# Designing a minibinder against acylphosphatase

The binder covers one helix of a Selenomonadaceae acylphosphatase and the loops around it, a surface that mixes methionines and aromatic rings with arginines and exposed backbone. All structures and binding effects here come from computation rather than experiment.

Target sequence: MSTVIRRYACAEGRVQGVGFRMFVRQQAVMRDITGWVKNMSDGTVTMELQGAADAVEAAFDAMRAGNMFIRVDHLTIEERALLDGERSFDVRY

Starting binder: SDDVPISEEQAKNIIKLLKMLVKDMYDKLKKEPEEVTSSTLAEFGQDARAFLMPIKRYSKPLALFIIKKVIKIFADFPKAKAIVEKILKEVEQ

The two are predicted to dock like this:
């Protein structure tokens, strides 16, 4: 079992217009992670993930691995305070 | 590369992501229409296209079948339907 954590992340690379936000949502939902993911005007994708520490780390590992369309060149990760009552993982626009 | 044919397993995974994308957009249109702007729809279109083109390379008949079903899902949402209809024309080429 892992401690519940919350992490902010900023992904740089081939991450917009390639289905990355839906990939992140898929990884989050399958691991009971709550939070959000959003495209930024500077071409990056930002997110917050809250869940068991091992689940959150596995989601980031999946993002780093990418797929044939997604290439994460850099993933900046920062600690955040937990939120109470968050129940979903939302794609924000 | 975007030109490399995908395996059957890869195609199934991409179809799952596309289903999640379509469901997410449909739910937003039904429940939170004020959050769906023209920019939101453009981003949806970019992601949908990113999923459908590899499926087309794997099986054009399958991609046509899927996109026609997606058009029906958005029957009551003209702007979203128009985006998917544009993608249908691209798949047909």
């Amino acid at each position: 079992m892992s401690t519940v954590i919350r992490r902010y992340a900023c992904a740089e690379g081939r991450v917009q217009g390639v289905g990355f936000r839906m990939f992140v949502r898929q990884q989050a939902v399958m691991r009971d992670i709550t939070g959000w993911v959003k495209n930024m005007s500077d071409g990056t994708v930002t997110m917050e993930l809250q869940g068991a520490a091992d689940a959150v780390e596995a989601a980031f590992d999946a993002m780093r691995a990418g797929n044939m369309f997604i290439r994460v060149d850099h993933l900046t990760i920062e600690e955040r305070a937990l939120l109470d009552g968050e129940r979903s993982f939302d794609v924000r626009y | 590369s975007d030109d490399v044919p995908i395996s059957e397993e890869q195609a199934k995974n991409i179809i799952k992501l596309l289903k999640m994308l379509v469901k997410d957009m449909y739910d937003k249109l039904k429940k939170e229409p004020e959050e769906v702007t023209s920019s939101t729809l453009a981003e949806f279109g970019q992601d949908a296209r990113a999923f459908l083109m590899p499926i087309k390379r794997y099986s054009k008949p399958l991609a046509l079948f899927i996109i026609k079903k997606v058009i029906k899902i958005f029957a009551d949402f003209p702007k979203a339907k128009a985006i998917v209809e544009k993608i249908l024309k691209e798949v047909e080429q």

The 93-residue binder docks mainly through helices 1 and 2. Each step alters the baseline, the best design so far. Residues belong to the binder unless identified as the target's.

## L to F at position 21, E to D at position 43

What do a bulkier hydrophobe and a shorter acid do? They are predicted to weaken binding sharply. Originally L21 touches target M22, while E43 meets target Y93 and forms a salt bridge with target R21. The variant cannot be placed reliably, leaving the cause open.

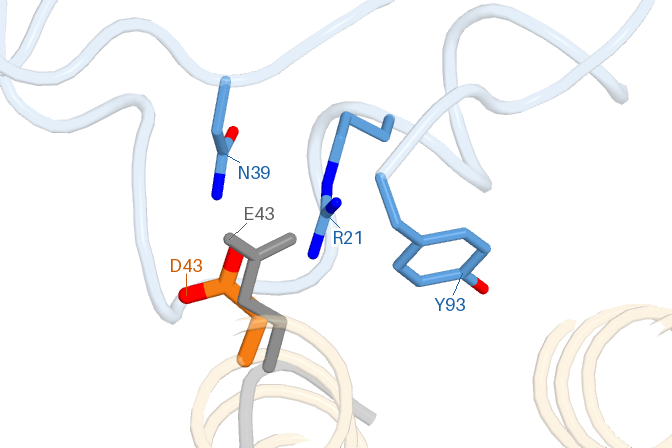
E to D at position 43 (old side chain gray, new orange), with target R21, N39 and Y93 in blue. These views use one predicted model apiece and draw its polar contacts as dashes; a bond that most other predictions lack is treated as absent in the text.

## E to V at position 43, D to E at position 47

What if helix 2 loses one acid and lengthens another? Predicted binding diminishes greatly. E47 preserves the bonds to target G19 and R21, but V43 only grazes that arginine, and A50 leaves target V18. The missing salt bridge may contribute.

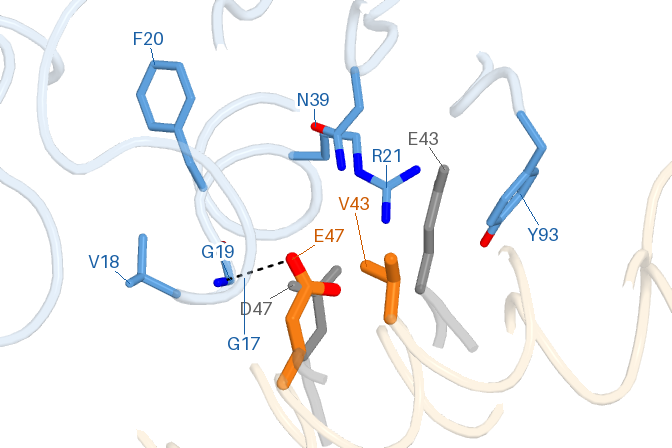
E to V at position 43 and D to E at position 47, near target G19, R21 and Y93.

## E to D at position 43, A to L at position 50

How does the shorter acid fare alongside a new leucine? Binding is predicted to weaken markedly. D43 keeps its salt bridge and L50 adds contact with target F69, but D47 loses target G19 and R21, perhaps a poor exchange.

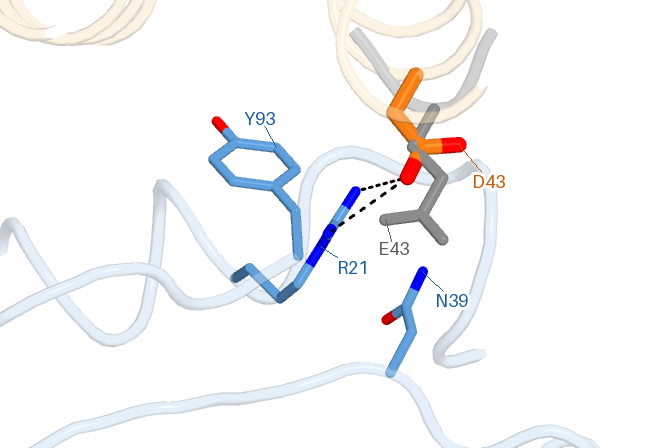
E to D at position 43, beside target R21 and Y93.

## Q to L at position 10, K to L at position 28

Do two more leucines suit helix 1? They are predicted to diminish binding substantially. Position 10 still only brushes target M68. L28 stays against target Y93 but cannot supply lysine's hydrogen bond to the target V91 backbone, a plausible cost.

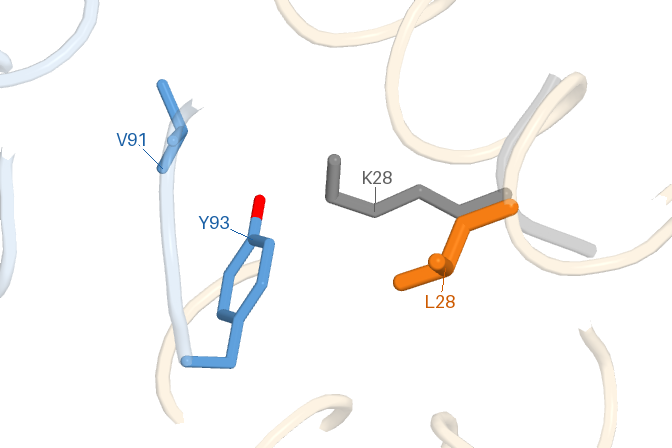
K to L at position 28, beside target V91 and Y93.

## E to M at position 43

Can methionine stand in for glutamate? This substitution alone is predicted to weaken binding severely. No dependable docked structure emerges. Methionine has similar reach but no charge, suggesting that pairing with target R21 matters.

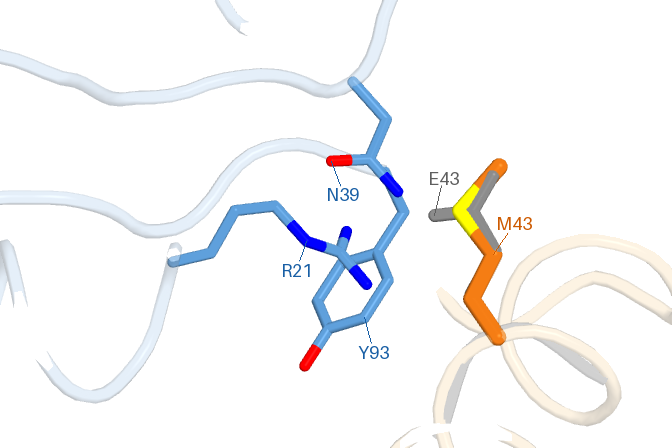
E to M at position 43, near target R21 and Y93.

## D to T at position 2, L to N at position 17

What comes of introducing two neutral, polar residues? Modelled binding weakens greatly, with no trustworthy placement. The pair removes the acid bridging to target R14 and the leucine lying against target M22 and Q26; either could matter.

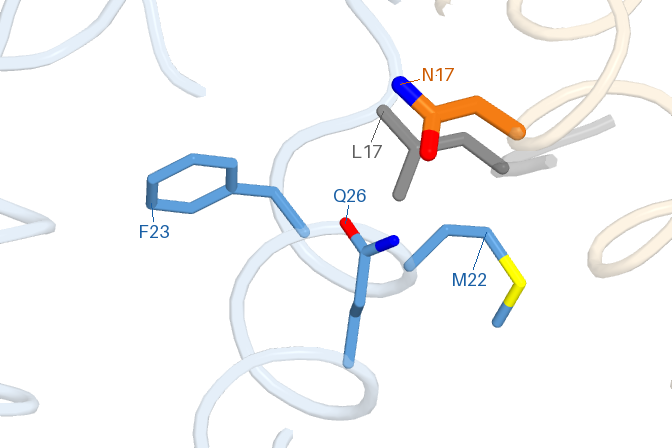
L to N at position 17, near target M22 and Q26.

## M to L at position 20, E to L at position 43

How about a leucine in each helix? Predicted binding diminishes steeply, and the docking becomes uncertain. L43 cannot pair with the charge of target R21, while L20 may fit target M22, R25 and Q26 less well than flexible methionine.

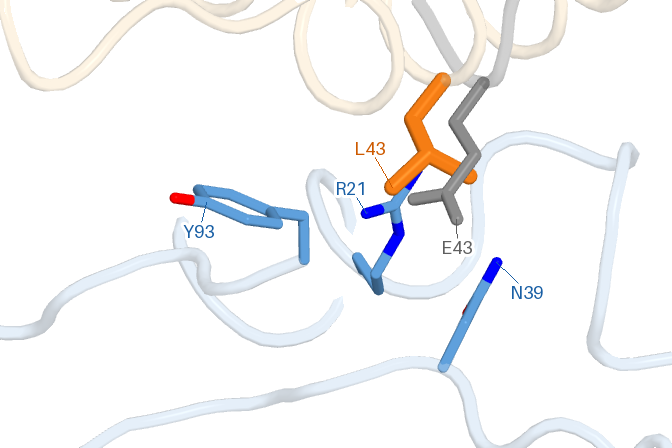
E to L at position 43, near target R21 and Y93.

## I to A at position 14, P to G at position 54

What happens when two residues shrink? The pair is predicted to boost binding, and both substitutions enter the baseline. I14 and P54 both rest on target F69; A14 still does, while G54 only skims target M68 and F69. Less bulk may accommodate this loop better, or removing proline may relax helix 2. The contacts alone do not explain the gain, especially as K28 loses its hydrogen bond to target V91.

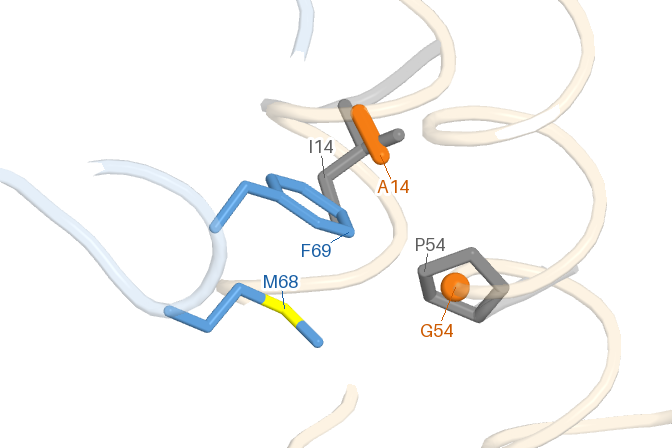
I to A at position 14 and P to G at position 54, beside target M68 and F69.

## K to R at position 28

Does the choice of positive side chain matter? Arginine is predicted to strengthen binding and is carried forward. It keeps contact with target Y93 and restores the hydrogen bond to the target V91 backbone, probably helped by its longer reach and multiple donors. F51 also gains contact with target F69.

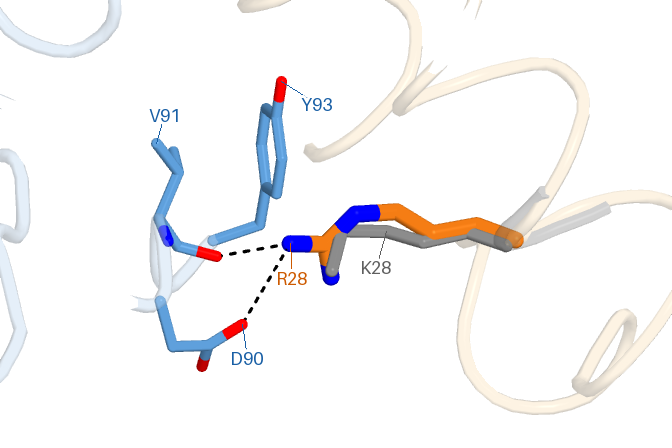
K to R at position 28, near target V91 and Y93.

## M to I at position 20, R to M at position 28

What if helix 1 gains a branched residue and sheds a charge? Binding is predicted to diminish sharply. I20 loses target R25, and M28 loses the bond to target V91. A new salt bridge from D24 to target R25 apparently cannot compensate.

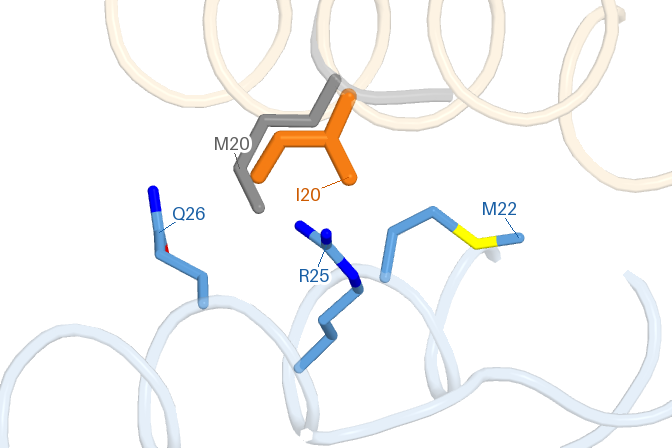
M to I at position 20, near target M22, R25 and Q26.

## E to L at position 43, F to L at position 51

Do two leucines suit helix 2? They are predicted to weaken binding greatly. L43 keeps target Y93 but loses target R21; L51 keeps target F69 but loses target G19 and M22. Both charge pairing and packing seem to suffer.

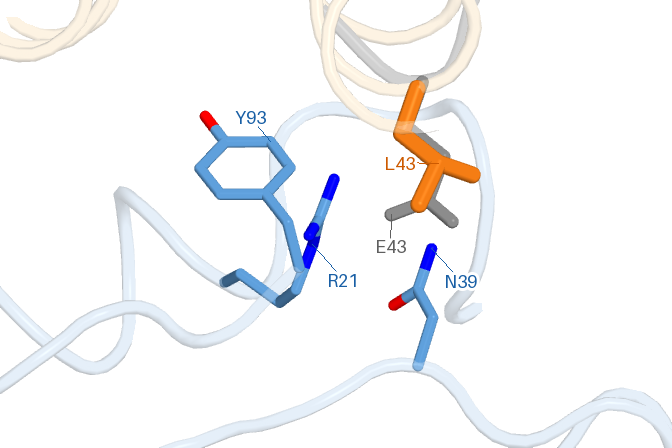
E to L at position 43, beside target R21 and Y93.

## E to L at position 43

What does this leucine do alone? Predicted binding again diminishes steeply, even with F51 intact. Contact with target Y93 survives, so the lost packing and salt bridge with target R21 are the likely cause.

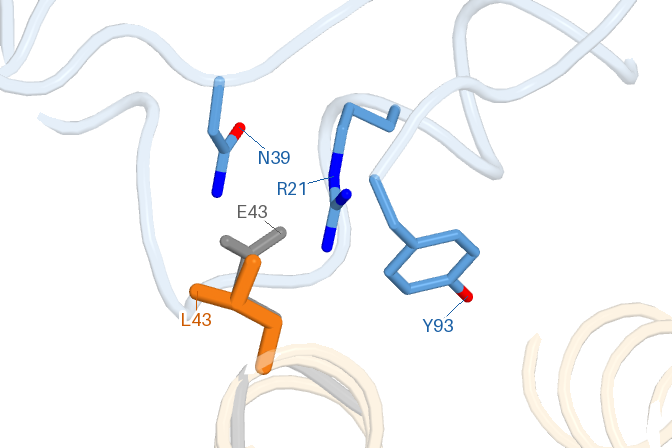
E to L at position 43, with target R21, N39 and Y93.

## K to E at position 16, M to L at position 53

How does a charge reversal combine with a hydrophobic swap? Predicted binding is essentially unchanged, and the baseline stands. Before and after, position 16 merely grazes target Q26 and position 53 has no lasting contact, which may explain the tolerance.

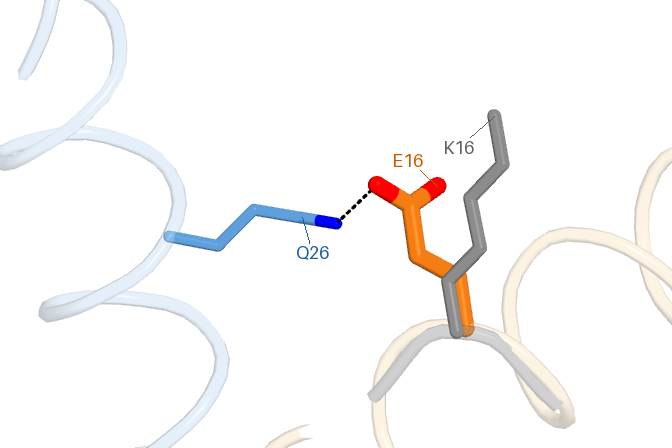
K to E at position 16, beside target Q26.

## R to L at position 28, A to R at position 50

What if arginine moves from helix 1 to helix 2? The move is predicted to weaken binding markedly. R50 adds a hydrogen bond to the target G17 backbone and contact with target F69. L28 gives up the bond to target V91, which may outweigh those gains.

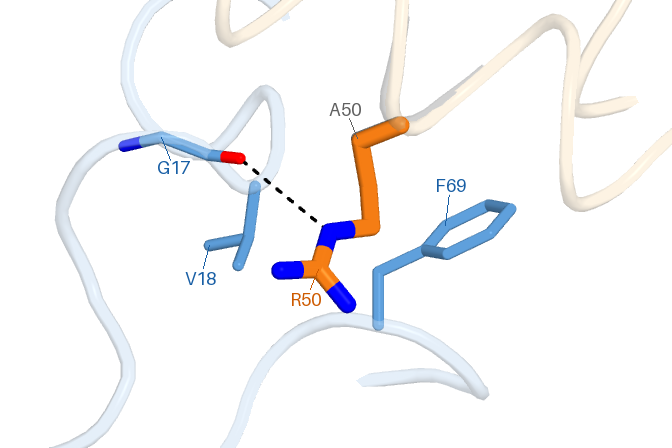
A to R at position 50, near target G17, V18 and F69.

## L to F at position 21, D to I at position 47

Is more hydrophobic bulk useful here? Modelled binding diminishes severely, and no reliable complex results. Isoleucine cannot reproduce aspartate's bonds to target R21 and the backbone of target V18 and G19, while F21 might crowd target M22.

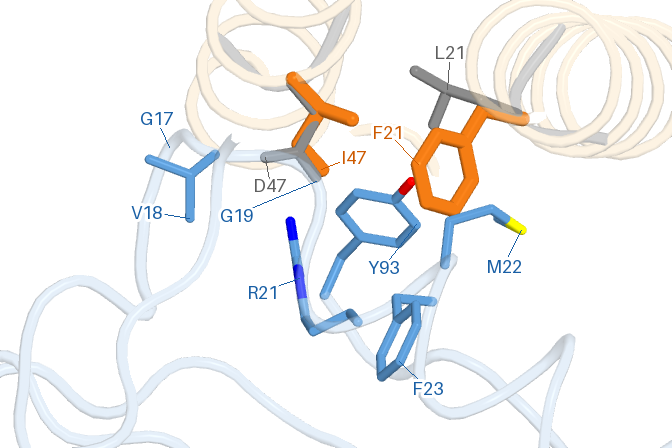
L to F at position 21 and D to I at position 47, overlaid on the baseline's pose near target G19, R21 and M22.

## R to Y at position 28

Can an aromatic ring replace arginine? Tyrosine is predicted to weaken binding greatly. It touches target Y93 but makes no bond to target V91, and E43 loses target Y93. These losses seem to outweigh new bonds from D24 to target R25 and Y93.

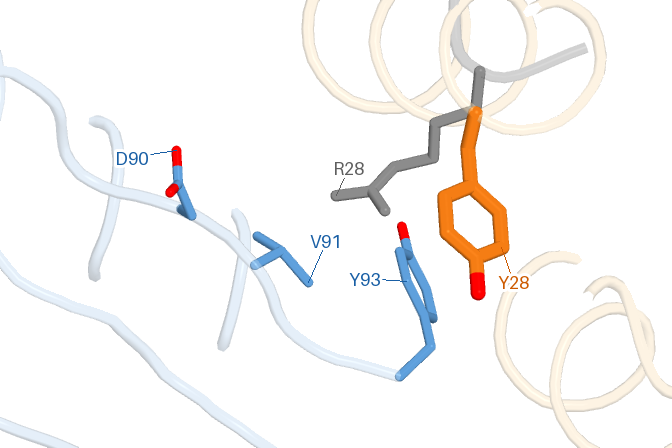
R to Y at position 28, near target V91 and Y93.

## L to H at position 21, D to E at position 24

How do a polar ring and a longer acid fare? Predicted binding diminishes substantially, although E24 gains a salt bridge to target R25 and H21 still meets target M22. Histidine may suit that nonpolar neighbor poorly, and F51 loses target F69, but the cause is unclear.

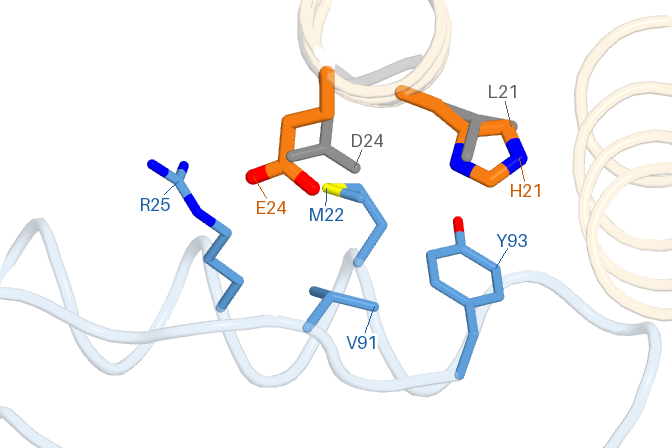
L to H at position 21 and D to E at position 24, near target M22 and R25.

## M to I at position 25, R to Q at position 28

What follows from shortening two side chains in helix 1? Binding is predicted to weaken sharply. Both still touch target Y93, but the bond to target V91 disappears, perhaps because glutamine falls short. F51 also parts from target F69.

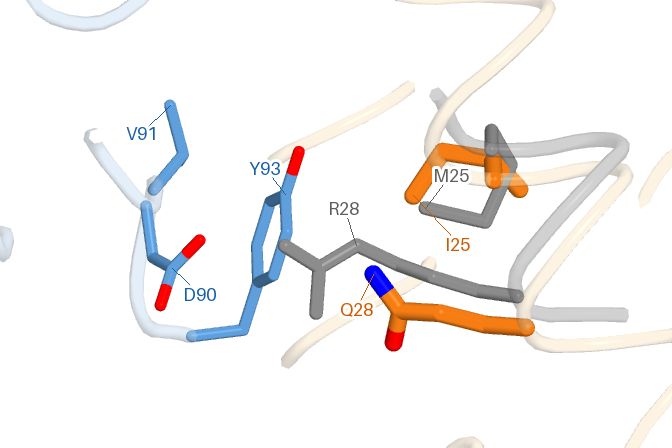
M to I at position 25 and R to Q at position 28, near target V91 and Y93.

## What this target wants from a binder

The best design carries I to A at position 14, K to R at position 28 and P to G at position 54. Together they are predicted to strengthen binding greatly over the start, with a confidently modelled interface.

Final binder: SDDVPISEEQAKNAIKLLKMLVKDMYDRLKKEPEEVTSSTLAEFGQDARAFLMGIKRYSKPLALFIIKKVIKIFADFPKAKAIVEKILKEVEQ

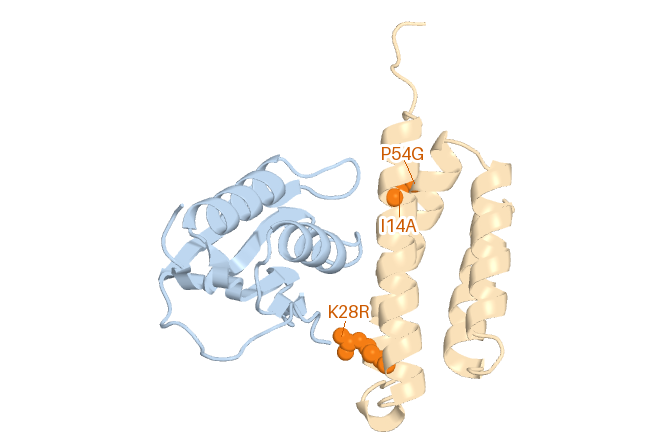
The final complex, with the target pale blue, the binder pale orange and substituted side chains as orange spheres.

The predictions favor two polar anchors, each supported by single substitutions: glutamate at position 43 to pair with target R21, and arginine at position 28 to reach the target V91 backbone while resting on target Y93. Aspartate at position 47 appears to be another, engaging target V18, G19 and R21, though it changes only alongside other substitutions.

Between these anchors, the models favor hydrophobic L17, M20, L21 and F51 around target M22. Beside target F69 they prefer small residues at positions 14 and 54, judged as a pair.

The predictions argue against uncharged residues at position 43 and, less directly, against bulk at position 50 or rings at position 21. Extra contacts elsewhere do not rescue predicted binding in variants that give up E43 or R28.